Biochemist: The target is VapC, a ribonuclease from Chloroflexota. What is its site like?

Structural biologist: It is largely helical, with bordering loops, and mixes hydrophobic and charged side chains. All structures and binding effects here are computed, with no experimental measurement behind them.

Biochemist: The target sequence is: MRATFDTHALIWYLLSDSRLSIVARSLLDEIFQSGDSVGIPSICLVEIVYLVEKQRVPDHTLDLLQRELRERDKFFVVVSLDEQIALRVADIDRATVPELPDRVIAATALHLGVPLITRDHKIHASGIETIW

The starting design, a 64-residue minibinder, is: MKTIKEQYRELLLATLDKLSAEKDKVVAEARKAGKSPEEVRQIIFKFRQEAREIRQKLKALFGI

The two are predicted to dock like this:
Amino acid sequence: MRATFDTHALIWYLLSDSRLSIVARSLLDEIFQSGDSVGIPSICLVEIVYLVEKQRVPDHTLDLLQRELRERDKFFVVVSLDEQIALRVADIDRATVPELPDRVIAATALHLGVPLITRDHKIHASGIETIW
Amino acid sequence: MKTIKEQYRELLLATLDKLSAEKDKVVAEARKAGKSPEEVRQIIFKFRQEAREIRQKLKALFGI
């Protein structure tokens, strides 16, 4: 596993949205071609459900996600919020990263020891290695 | 009753299904022919690039 997604980067990837940076897309293409994987923090799935329900993203976003997760290439790997990651949230400063989903996402990347694909300046300021 | 926009959205989703089925067929043939894992990944990558264009059209229908 060479990187993890935040929720918006994952959505922009799934939708082929130009808001996904050229750097992030090039890295994702290279990871795929090398036969490695990208982690999806499981809370990102919950956030996508909420965003679809609020009509903030297309309702087909969840269908596209499920199509990717059924692929046998194992490019996407869902990373569960287990005890180790849940307790790692304490290492993500709440004053810097105030939103709970963002802290869980950052803790997932920190626990795995890989960079997080995110445009979020607050996560970057927390000292997490980020790519954008 | 389905609008024209909804019909086109369904067509694009069905196109993704057809593309995935064709990808599975070509991959199965490549593996039977003894292609390397890297060669198979390049085949899949080309199909992924094609799917990207369909996903862009789907996103454009959403309008926000």

What happens with lysine in place of Arg41 and histidine in place of Gln49, both in the binder's second helix?

Structural biologist: That variant is predicted to bind far worse. Arg41 hydrogen-bonds to the backbone of target Gln33 and rests against Ser34 and Gly35, while Gln49 only grazes target Asp29. No reliable placement emerges for the variant. Lysine keeps the charge but lacks arginine's broad guanidinium group, which may matter, though either mutation could be responsible.

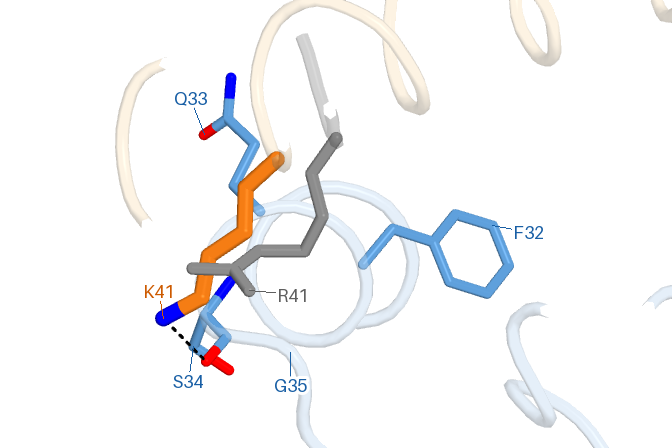
Lysine in place of Arg41 near target Phe32, Gln33, Ser34 and Gly35, with the old side chain gray, the new one orange and target residues blue. Only one of the repeated predictions is pictured each time, with dashes for its possible hydrogen bonds; the description keeps to bonds found in a majority of the models.

Biochemist: And alanine in place of Gln56, with asparagine in place of Ile64?

Structural biologist: This comes out ahead in the prediction and becomes the baseline. Gln56 lies against target Ser16, whereas alanine just brushes Leu15 and Ser16. The binder's last residue, 64, makes no lasting contact either way, and its Arg9 loses a salt bridge to target Asp59. These contacts don't explain the gain.

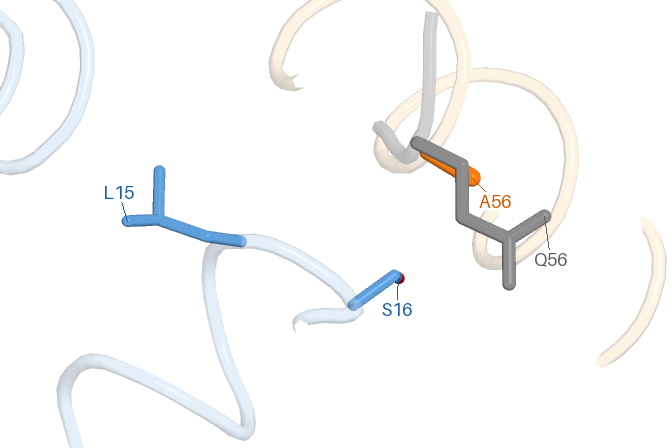
Alanine in place of Gln56, beside target Leu15 and Ser16.

Biochemist: What about methionine in place of Leu13 and glutamine in place of Phe45?

Structural biologist: Predicted affinity decreases sharply. Leu13, in the first helix, hardly reaches target Asp63 and Arg67, but Phe45, in the second, sits against target Asp29, Phe32 and Gln33. The variant has no dependable binding position, plausibly because a polar amide replaces that ring poorly.

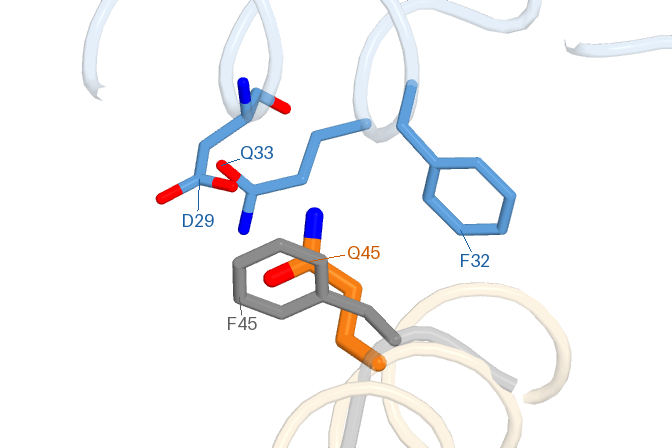
Glutamine in place of Phe45, overlaid on the baseline's pose near target Asp29, Phe32 and Gln33.

Biochemist: Alanine in place of Leu13, with tyrosine in place of Phe45?

Structural biologist: It falls far behind in the prediction. The binder docks differently, with Ala13 making no stable contact and Tyr45 leaving the target's Phe32 patch to skim Arg67 and Glu71. The added hydroxyl may be unwelcome on that patch, though the alanine could contribute.

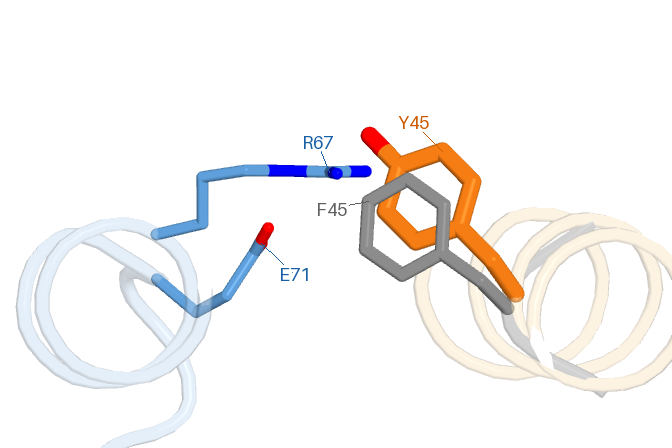
Tyrosine in place of Phe45 near target Arg67 and Glu71, with the old binder overlaid on the new pose.

Biochemist: How about threonine in place of Phe45 and methionine in place of Gly63?

Structural biologist: The model makes it less likely to bind. Thr45 hydrogen-bonds to target Gln33 but gives up the ring's packing, while binder Arg41 now leans on target Phe32. Met63 loses glycine's faint contact with target Pro58. The new contacts apparently fail to make up for the ring.

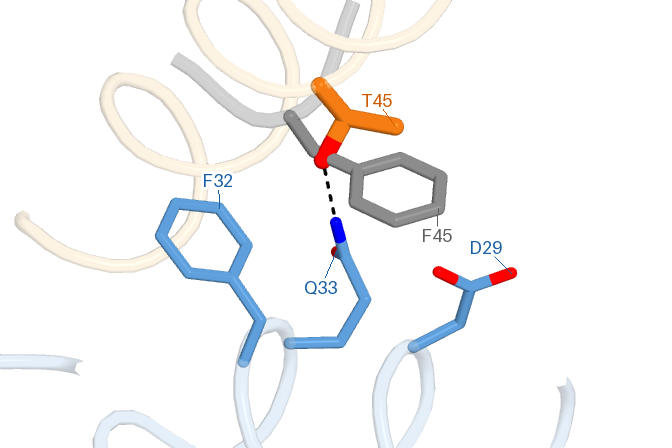
Threonine in place of Phe45, with target Asp29, Phe32 and Gln33.

Biochemist: Leucine in place of Phe45, and isoleucine back in place of Asn64?

Structural biologist: Predicted binding is much worse. Leu45 still meets target Phe32 and Gln33 but no longer Asp29, and Ile64 gains contact with target Pro58. Hydrophobicity alone may not replace a broad, flat ring, although the reversal at 64 could also cost something.

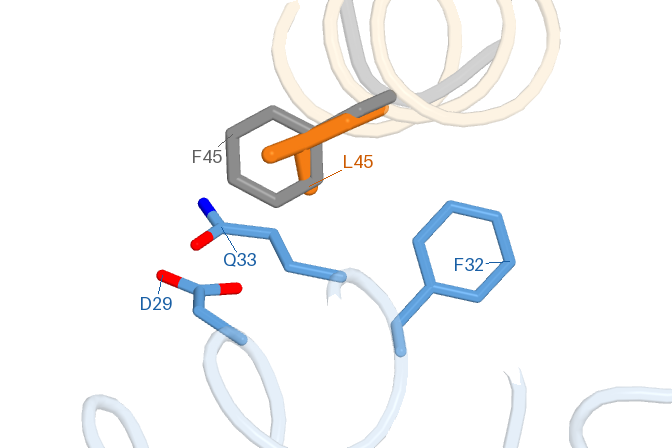
Leucine in place of Phe45, with target Asp29, Phe32 and Gln33.

Biochemist: Valine in place of Arg41, together with arginine in place of Phe45?

Structural biologist: By the model, binding is far less likely, and no convincing complex forms. Valine's side chain cannot hydrogen-bond to the target's Gln33 backbone, and arginine puts a charge where a ring met target Phe32. Either could be damaging.

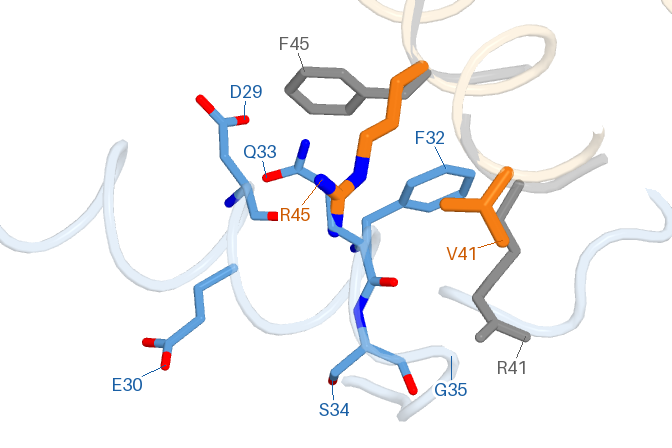
Arginine in place of Phe45 and valine in place of Arg41, overlaid on the baseline's pose near target Asp29, Phe32, Gln33 and Ser34.

Biochemist: What of asparagine in place of Arg48 and lysine in place of Arg52?

Structural biologist: Predicted affinity drops steeply. In the middle of the second helix, Arg48 forms salt bridges with target Glu68 and Asp73, hydrogen-bonds to Tyr13, and lies against Phe32 and Phe75. Arg52 pairs with target Asp29. The variant's placement is too uncertain to give contacts, but short, neutral asparagine presumably cannot sustain Arg48's network.

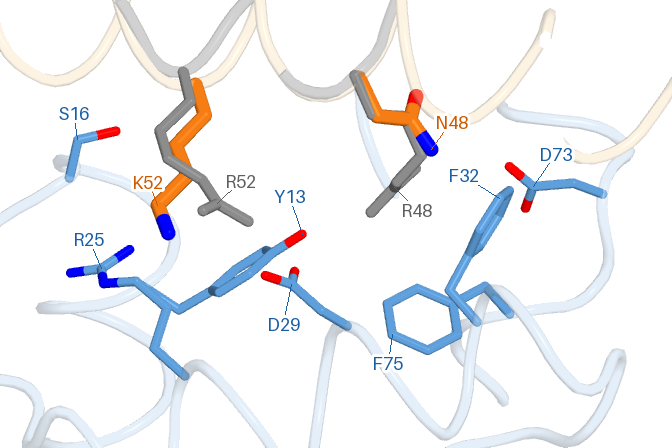
Asparagine in place of Arg48 and lysine in place of Arg52, overlaid on the baseline's pose near target Tyr13, Asp29, Phe32 and Asp73.

Biochemist: Leucine in place of Phe45, this time with methionine in place of Phe62?

Structural biologist: It is predicted to bind much worse. Leu45 again misses target Asp29, and binder Arg52 loses its packing against target Arg25. Met62 settles on target His60, which Phe62 only grazed, and binder Arg41 picks up target Phe32. The recurring leucine is the likelier cause.

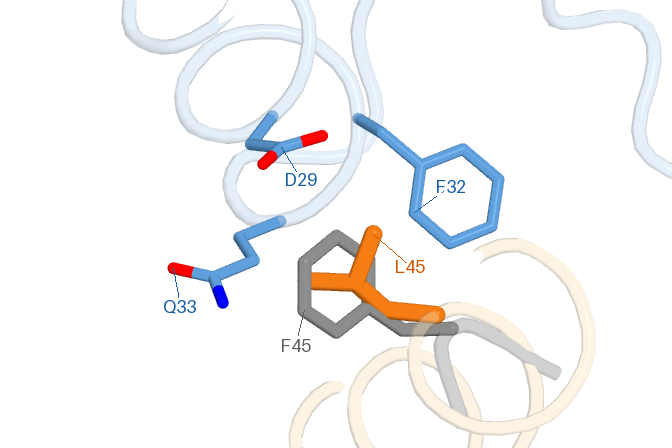
Leucine in place of Phe45, beside target Asp29, Phe32 and Gln33.

Biochemist: And phenylalanine in place of Leu16, with leucine in place of Phe45?

Structural biologist: That comes out behind in the prediction. The binder repositions so that Phe16, at a first-helix position formerly skimming target Leu64 and Arg67, covers Asp29, Phe32 and Gln33. Leu45 moves onto target Leu64 and Arg67. The exchange suggests that the Phe32 patch favors a phenyl ring.

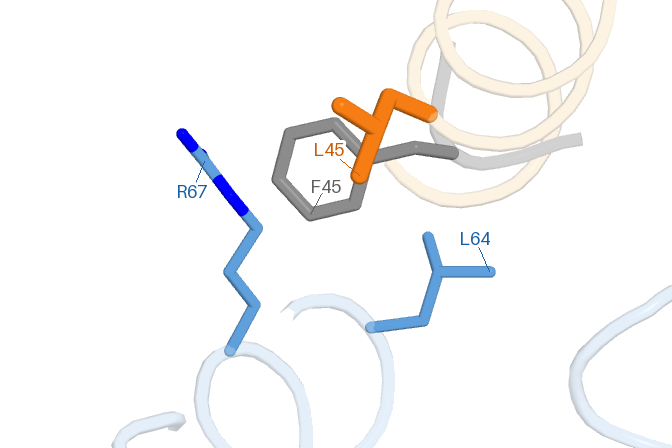
Leucine in place of Phe45 near target Leu64 and Arg67, with the old binder overlaid on the new pose.

Biochemist: Valine in place of Arg41, with glutamine in place of Phe62?

Structural biologist: Predicted affinity decreases. The binder reorients, bringing Val41 onto target His60 and Leu64, while Gln62 ends up faintly touching target Ser34. Losing Arg41's backbone hydrogen bond may remove something that orients the helix.

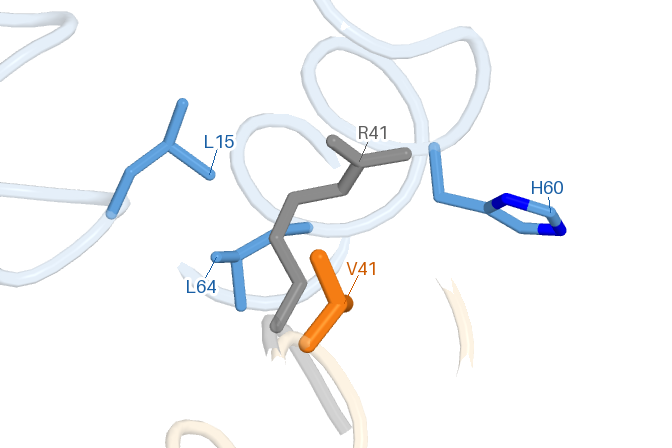
Valine in place of Arg41 near target Leu15, His60 and Leu64, with the old binder overlaid on the new pose.

Biochemist: What about leucine in place of Lys59 and asparagine in place of Phe62?

Structural biologist: This variant is predicted to bind better, so both mutations join the baseline. Lys59 touches target Leu15 and forms a salt bridge with Asp17; leucine gives up the bridge and nestles against both. Asn62 fits against target Pro58, which phenylalanine only brushed. Packing may be worth more here than an ion pair, though the mutations aren't separated.

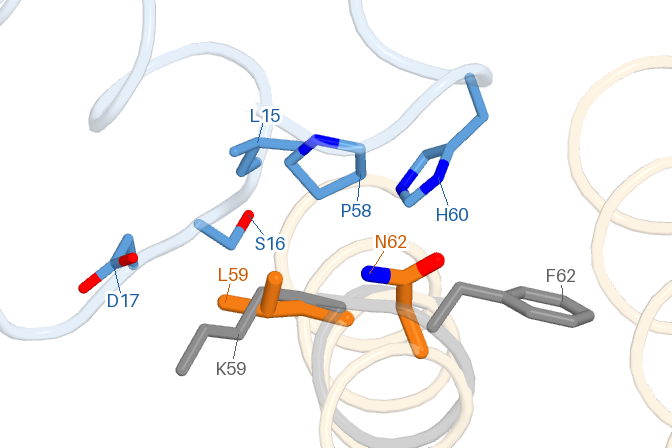
Leucine in place of Lys59 and asparagine in place of Phe62, with target Leu15, Asp17, Pro58 and His60.

Biochemist: Arginine in place of Tyr8 and alanine in place of Lys32?

Structural biologist: Predicted affinity is about the same, and the baseline stays. Neither first-helix position holds a contact with the target before or after, which probably explains the tolerance.

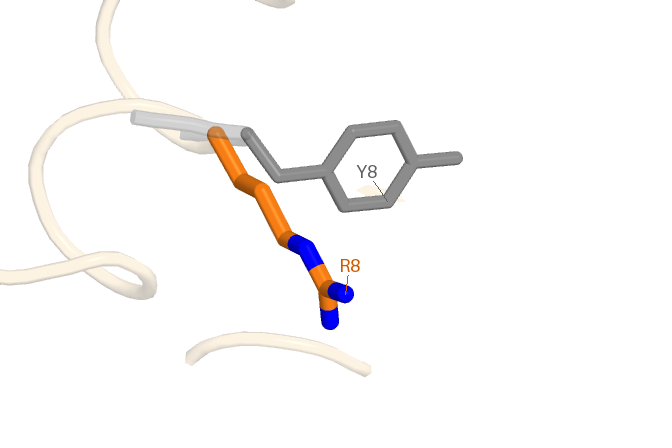
Arginine in place of Tyr8, with no target residue near enough to draw.

Biochemist: Methionine in place of Ile44, and phenylalanine back in place of Asn62?

Structural biologist: It comes out level in the prediction and isn't kept. Met44 retains isoleucine's contact with target Phe32 and adds Asp73, while Phe62 loosens the contact with target Pro58. That hints that Leu59 matters more to the earlier gain, unless these two mutations offset each other.

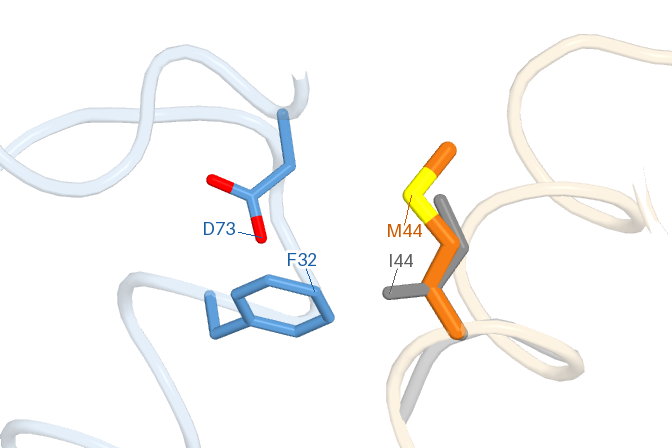
Methionine in place of Ile44, with target Phe32 and Asp73.

Biochemist: Asparagine in place of Arg52, with methionine in place of Leu58?

Structural biologist: The prediction is for worse binding. Asn52 keeps the backbone hydrogen bond with target Ser16 but loses the Asp29 salt bridge and the packing on Arg25. Met58 adds target Leu64 to its His60 contact, and binder Leu13 gains target Arg67. The lost bridge probably outweighs those gains and any relief of repulsion from target Arg25.

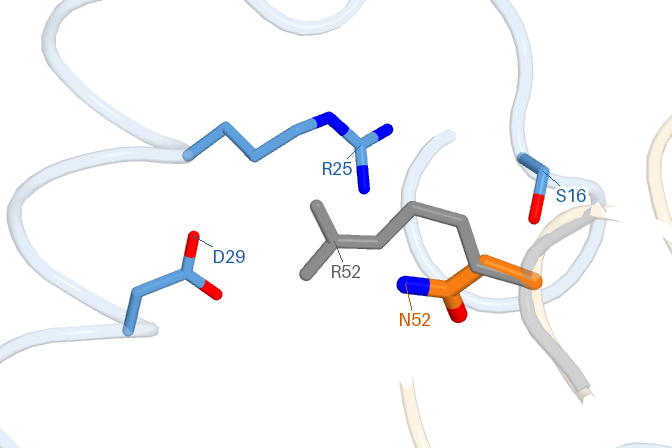
Asparagine in place of Arg52, with target Ser16, Arg25 and Asp29.

Biochemist: Arginine in place of Leu13 and isoleucine in place of Arg55?

Structural biologist: Predicted binding is essentially unchanged, so the baseline stands. Arg55 hydrogen-bonds to target Ser16 and the Leu14 backbone and touches Leu64; isoleucine instead packs against Leu15, Ser16 and Leu64, perhaps an even trade. Arg13 only skims target Arg67, and binder Arg41 loses its packing on target Ser34.

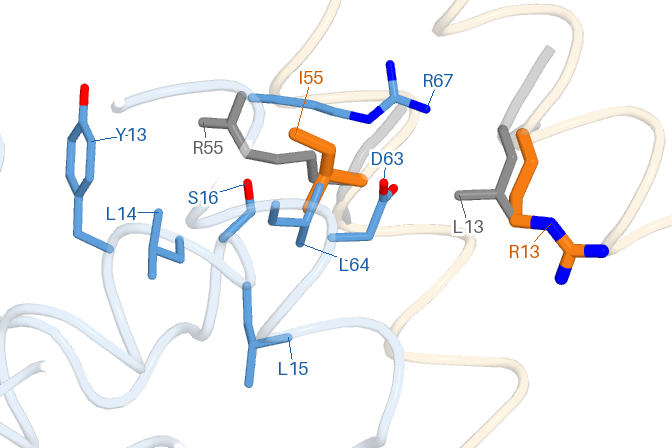
Isoleucine in place of Arg55 and arginine in place of Leu13, with target Leu14, Leu15, Ser16, Leu64 and Arg67.

Biochemist: Which design is best overall?

Structural biologist: The one carrying Ala56, Leu59, Asn62 and Asn64. It is predicted to bind better than the start, with a confidently modelled interface.

Its sequence is: MKTIKEQYRELLLATLDKLSAEKDKVVAEARKAGKSPEEVRQIIFKFRQEAREIRAKLLALNGN

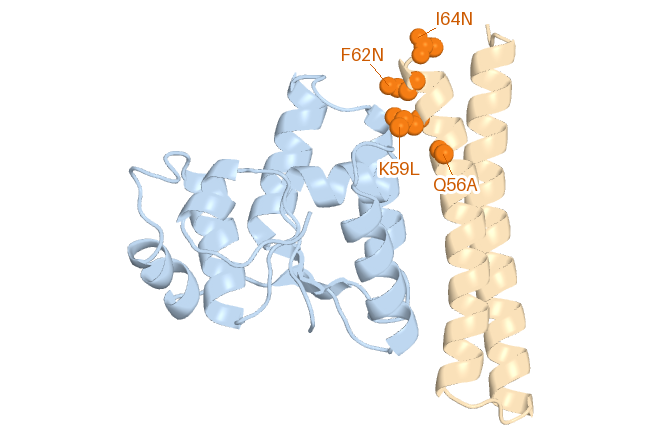
The final complex, with the target pale blue, the binder pale orange and side chains that differ from the start as orange spheres.

Biochemist: So what does this target want from a binder?

Structural biologist: The predictions favor a second helix carrying phenylalanine at 45 against target Phe32, with a hydrophobic neighbor at 44. Around them, they favor arginines: at 41 for the target's Gln33 backbone, at 48 for Glu68 and Asp73, and at 52 for Asp29. Farther along, leucine at 59 suits target Leu15, and the small Ala56 comes with a predicted gain. Binder positions 8, 32, 55 and 62 appear more forgiving. Mutations always come in pairs, so individual roles are inferred, but the predictions argue against replacing Phe45, even with tyrosine or leucine, or shortening those three arginines.